The target is the ribonuclease P protein component from an Acidobacteriaceae bacterium.

Target sequence: MVPLPPPHAKSRRVLRPPEFRQIYQTGIRMTSRYFTAFCLRESGSDPSRFGYTVPKAVGKAVERNRIRRRMKEAVRSRASSIPNDWAVVFNPRRSALDAPFEELCREVGRIFARCNAS

Starting minibinder sequence: QLRGEIRIRVDFRARSRRAADERFIAFMANVLFALDRLGADNPDYRLVFRLTARRSGDDPSLYDVRLEATIRPPQ

Computed backbone of the complex, before any changes:
């Protein structure tokens, strides 16, 4: 039985700015019509972690928040398909705002399948 | 449709390395947004991003920060 991570002692669930930087600099860049993803294999046996960057140029704050929520939901729906020890940062495009949710999930699944095959 | 190599450089001072990292994330995201608008955000383009930061000689409480992006079209 694998123990659950401590609730607050390590803060490994949230990506911090130096971790975003490392993922952007050394991660594998993968593109989709709805987003760009940077994927980095981490050492250990921790559950994979996800980050999201939606720059102001993409849209108004309400639109950016909606894109962020849609991305998080799509990732959540496919999180079981990526192995442990990955950190993935998503840069959604404005097209993610209007994407059919099923297509957004399918594209996330494609990214995670590529991580699994590596 | 890029014809040749593009280099972007931003120099600034930051109060902490965390602040420099936050600016780097925004810089990266803005470069990717611009490439998407140009139809050049695809895996065939080579992107290299760098951040260098060191304590300022004039004010050691600050960091001199350089952000760089190099974008090369496919050959």
């Amino acid at each position: 039985m694998v123990p659950l991570p401590p609730p607050h002692a390590k803060s490994r669930r949230v990506l911090r700015p130096p971790e975003f930087r490392q993922i952007y600099q050394t991660g594998i860049r993968m593109t989709s019509r709805y987003f760009t993803a940077f994927c980095l294999r981490e050492s250990g046996s921790d559950p994979s972690r996800f980050g999201y960057t939606v720059p102001k140029a993409v849209g108004k704050a309400v639109e950016r928040n909606r894109i962020r929520r849609r991305m998080k939901e799509a990732v959540r729906s496919r999180a079981s398909s990526i192995p442990n020890d990955w950190a993935v940062v998503f840069n959604p495009r404005r097209s993610a705002l209007d994407a059919p949710f099923e297509e957004l999930c399918r594209e996330v699944g494609r990214i995670f399948a590529r991580c699994n095959a590596s | 449709q890029l014809r040749g190599e593009i280099r972007i450089r931003v120099d600034f001072r930051a109060r902490s390395r965390r602040a420099a990292d936050e600016r780097f994330i925004a810089f990266m995201a803005n470069v990717l947004f611009a490439l998407d608008r140009l139809g050049a955000d695809n895996p065939d383009y080579r992107l290299v991003f760098r951040l260098t930061a060191r304590r300022s000689g004039d004010d050691p409480s600050l960091y001199d920060v350089r952000l760089e992006a190099t974008i090369r079209p496919p050959q």

All structures and binding changes here are computed predictions, and none has been confirmed by measurement.

In the binder's first helix, Asp21 forms a salt bridge with target Arg21, Ile25 rests against target Pro17, Phe20 and Tyr24, and Asp36 pairs with target Arg93. Is the mutant with D21E, I25E and D36G a stronger binder?

No, it is predicted to bind about as well, so the starting design remains the incumbent, the best so far. Glu21 finds no lasting partner, Glu25 keeps only target Pro17, and Gly36 hardly reaches target Arg93. The binder shifts and makes new contacts through Met28, Leu32 and Phe33, which may offset the losses.

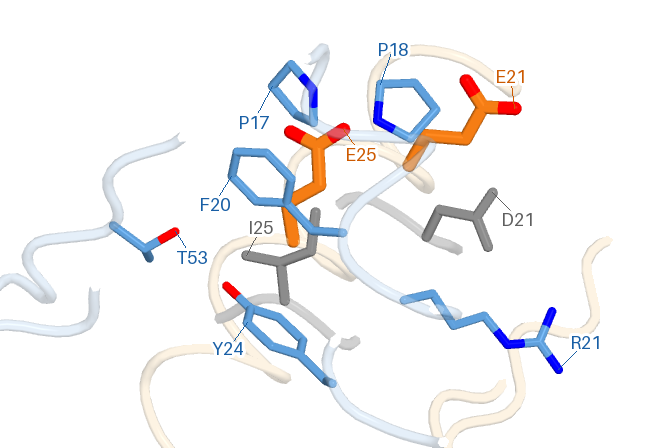
I25E and D21E, with old side chains in gray, new ones in orange, and target residues including Pro17, Phe20, Arg21 and Tyr24 in blue. The close-ups each come from a single predicted structure, whose polar contacts are dashed; the discussion ignores those that don't recur across predictions.

Binder Phe33, on the same helix, lies against target Ala57 and Val58. Compared with the incumbent, does F33Y improve binding?

No, predicted binding is on a par, and the substitution is set aside. Tyrosine keeps those contacts and hydrogen-bonds to the backbone of target Ala57, a bond that may only replace one made with water.

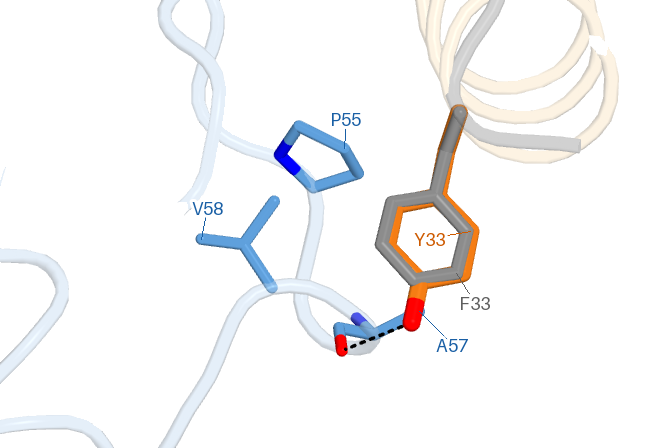
F33Y beside target Pro55, Ala57 and Val58.

The binder's helical Phe24 touches target Arg21 and Gln25. Would F24W be worth keeping?

No, predicted binding declines with it. Tryptophan touches the same residues, so the contacts do not explain the loss, though its larger ring may fit less comfortably.

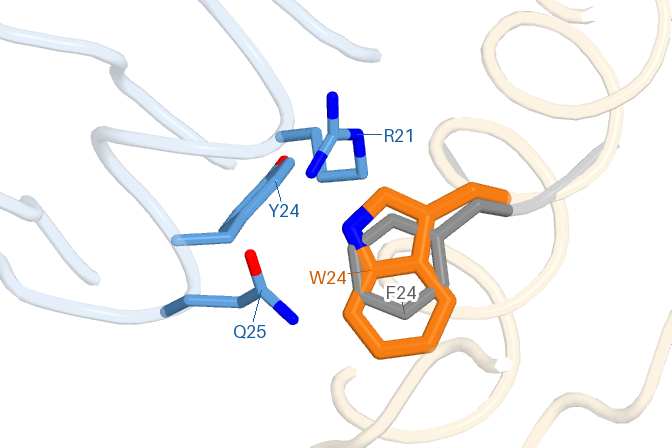
F24W with target Arg21, Tyr24 and Gln25.

Pro43, in a binder loop, sits against target Thr31. Should the P43Y mutant be considered a downgrade?

Yes, it is a predicted downgrade. Tyr43 makes no stable contact, and binder Asp41 loses its salt bridge to target Arg29 and its hydrogen bond to target Thr36. The loop may accommodate a bulky ring poorly.

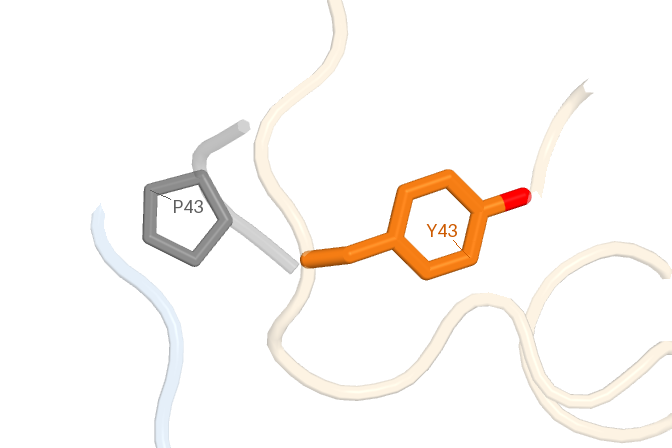
P43Y, with the old binder overlaid on the new pose and no target residue near enough to draw.

Back on the helix, binder Phe33 meets target Ala57 and Val58. Does F33H hurt binding?

No, computed binding is essentially unchanged, and the incumbent stays. Like tyrosine, histidine keeps the packing and hydrogen-bonds to the backbone of target Ala57, suggesting that several kinds of ring serve here.

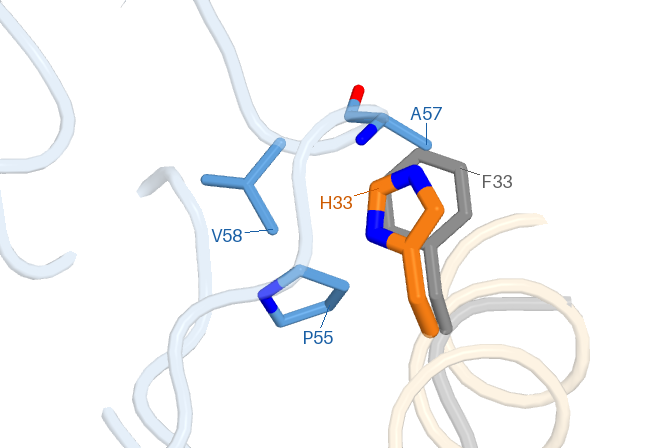
F33H near target Pro55, Ala57 and Val58.

Ala26 in the binder's helix has no persistent contact with the target. Is the A26E mutant a stronger binder?

No, it is expected to bind about as well and is not kept. Glutamate finds no partner either, so its charge probably stays in the solvent.

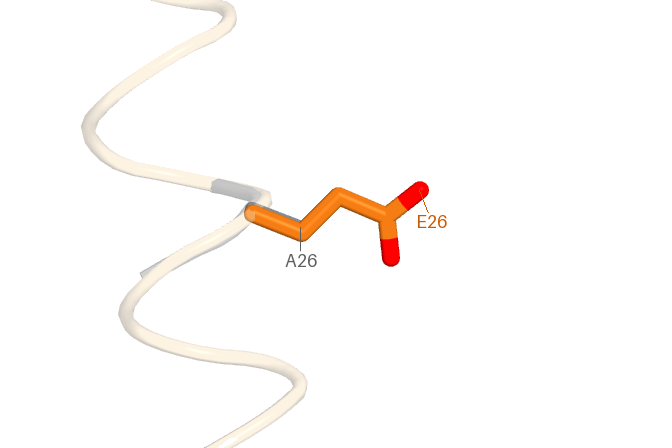
A26E, with no target residue close enough to show.

The binder's helical Ala29 presses its methyl group against target Pro55. Does A29G improve on the incumbent?

Yes, predicted binding improves greatly, and this mutant becomes the incumbent. Gly29 only grazes target Thr53, Pro55 and Asn91, while binder Phe49 now reaches target Phe38. Glycine usually destabilizes a helix, but removing the methyl may let this one settle closer to the target.

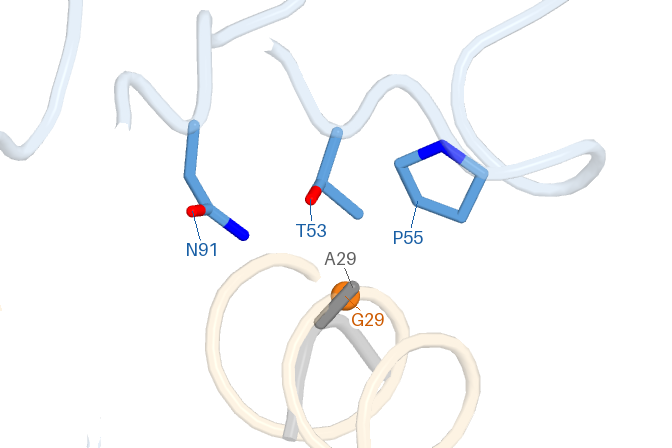
A29G facing target Thr53, Pro55 and Asn91.

With Gly29 in place, binder Phe24 contacts target Arg21, Tyr24 and Gln25. Would F24M be worth adopting?

No, predicted binding falls sharply. Methionine keeps only target Arg21, and binder Asp21 and Glu22 also lose packing against that target helix. Taken with the tryptophan result, this suggests that the site suits a flat ring of phenylalanine's size.

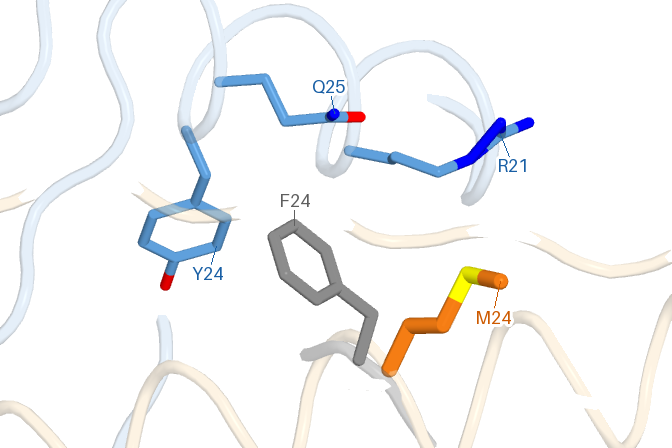
F24M alongside target Arg21, Tyr24 and Gln25.

Met28 in the binder's helix nestles against target Tyr24 and Phe38, while Leu47 in its second strand lies on target Arg29. Are M28R and L47E together a downgrade?

Yes, a large predicted downgrade. The mutant cannot be placed reliably on the target, so its contacts are unknown. Burying a charge against aromatic rings is a plausible cost, but either substitution could be responsible.

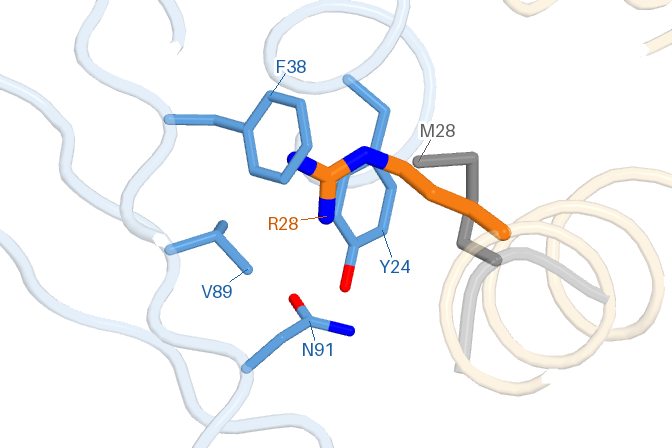
M28R overlaid on the earlier design's pose, with target Tyr24, Phe38, Val89 and Asn91.

Binder Phe33 still touches target Ala57 and Val58, whereas Ala40 in the binder's loop has no steady partner. Does combining F33Y with A40V hurt binding?

No, it is predicted to help, and both substitutions join the incumbent. Tyr33 keeps the same neighbors, Val40 makes no lasting contact, and binder Leu51 gains a backbone hydrogen bond to target Gln25. F33Y alone is neutral in the starting design, but that design lacks Gly29, so the gain cannot be assigned to either substitution.

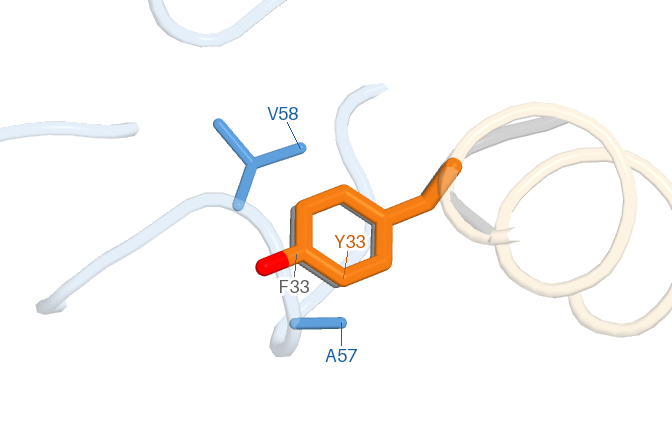
F33Y against target Ala57 and Val58.

On the binder's strand, Leu47 leans on target Arg29. Is the L47I mutant a stronger binder?

No, it is predicted to be much weaker, and the incumbent stands. Isoleucine still touches target Arg29, but binder Leu51 loses its new hydrogen bond, and binder Arg17 comes close to the likewise positive target Arg21. Branching nearer the backbone may disturb how this particular design sits.

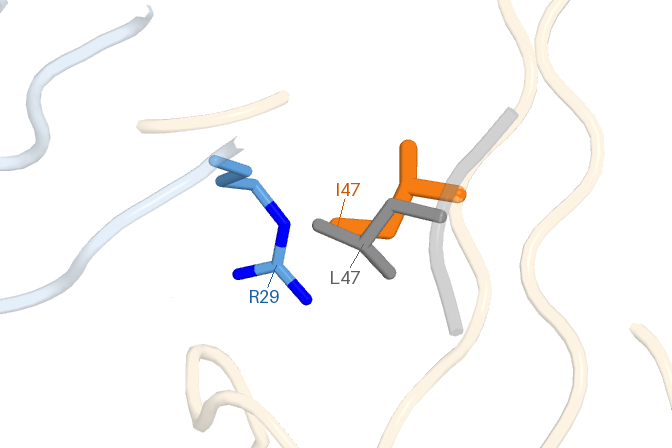
L47I next to target Arg29.

Binder Met28 touches target Tyr24 and Phe38, while target Arg29 has a backbone hydrogen bond with the binder's loop residue Tyr45 and lies against its Leu47. Do M28V, Y45T and L47I together improve on the incumbent?

Yes, modelled binding improves, and all three are carried forward. Val28 keeps only target Tyr24, and Thr45 and Ile47 preserve the contacts with target Arg29. Binder Ile25 picks up target Tyr24, and binder Leu32 picks up target Thr36. Since L47I alone does badly, its effect seems to depend on its company. Smaller residues at 28 and 45 may make room for it, though neither is tested separately.

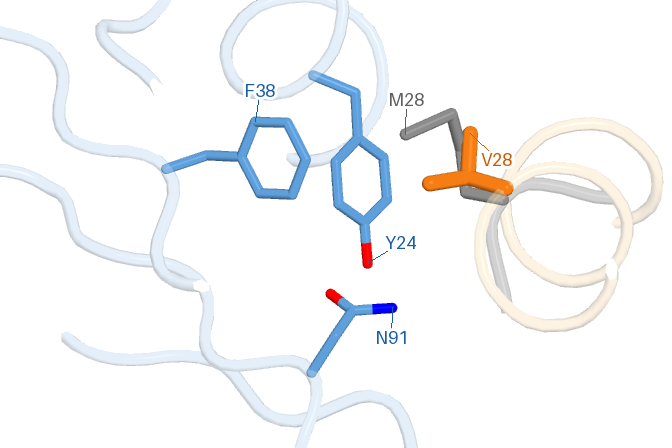
M28V with target Tyr24, Phe38 and Asn91.

Asp36 on the binder's helix forms a salt bridge with target Arg93. Would D36E be worth keeping?

Not especially; predicted binding barely changes, and aspartate stays. The longer glutamate touches target Arg93 without the salt bridge, and binder Asp41 loses its hydrogen bond to target Thr36. These polar links appear to add little.

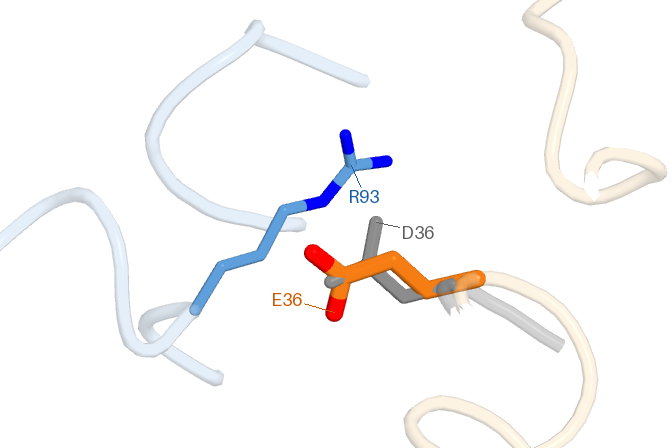
D36E beside target Arg93.

The binder's helical Glu22 rests on target Pro17. Should E22R be considered a downgrade?

No, it is predicted to be essentially a lateral move, leaving the incumbent in place. Arginine touches the same proline, probably through the hydrocarbon stem that both side chains have, so charge seems unimportant here.

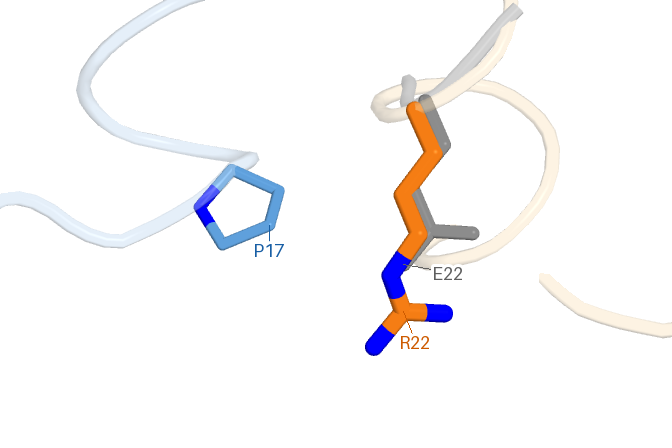
E22R near target Pro17.

In the binder's loop, Asn42 makes a backbone hydrogen bond to target Arg29, and Pro43 now just brushes target Arg29 and Thr31. Do N42L and P43A hurt binding?

No, computed binding is essentially unchanged, and the pair is not adopted. Leu42 keeps the backbone bond, which needs no particular side chain, and Ala43 sits against target Thr31. Binder Asp41 loses its links to target Arg29, Thr36 and Arg93, so similar losses probably do not fully explain the P43Y result.

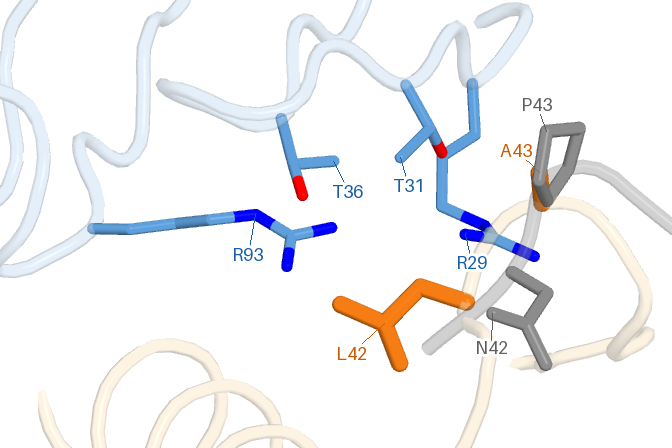
N42L and P43A with target Arg29, Thr31, Thr36 and Arg93.

In the incumbent, binder Tyr33 lies against target Ala57 and Val58 and hydrogen-bonds to that alanine's backbone. Is the Y33H mutant a stronger binder?

No, it is predicted to bind about as well, and tyrosine stays. Histidine reproduces both the packing and the hydrogen bond, which likely explains the tie.

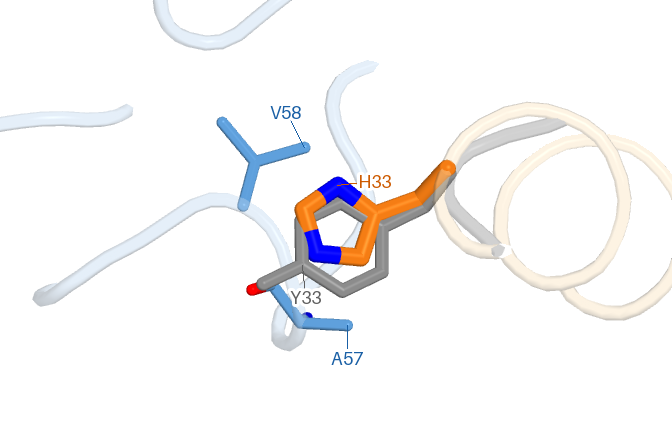
Y33H against target Ala57 and Val58.

The best design overall carries M28V, A29G, F33Y, A40V, Y45T and L47I. It is predicted to bind far better than the starting design, with a confidently modelled interface.

Final sequence: QLRGEIRIRVDFRARSRRAADERFIAFVGNVLYALDRLGVDNPDTRIVFRLTARRSGDDPSLYDVRLEATIRPPQ

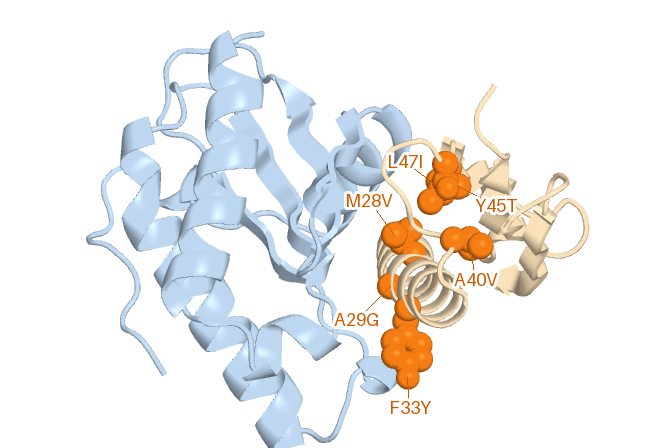
The final complex, with the target in pale blue, the binder in pale orange and the side chains that differ from the start as orange spheres.

Against this target, the predictions favor a closely fitting helix with a largely hydrophobic face. The clearest preferences are glycine at binder position 29, opposite target Pro55, and phenylalanine at 24, against target Arg21, Tyr24 and Gln25. Binder Ile25, Val28 and Leu32 cover the target's aromatic Phe20, Tyr24 and Phe38, while position 33 accepts phenylalanine, tyrosine or histidine beside target Ala57 and Val58.

The binder's loop and strand add backbone hydrogen bonds from positions 42 and 45 to target Arg29 and from 51 to target Gln25, along with nonpolar packing from Ile47 and Phe49. Aspartates at binder positions 21, 36 and 41 pair with target arginines, although mutants that lose these salt bridges can fare about as well.

The predictions argue against tryptophan or methionine at binder position 24, tyrosine at 43, and the charged combination of Arg28 and Glu47. They favor isoleucine at 47 only in the mutant that also has Val28 and Thr45, so those positions are best chosen together.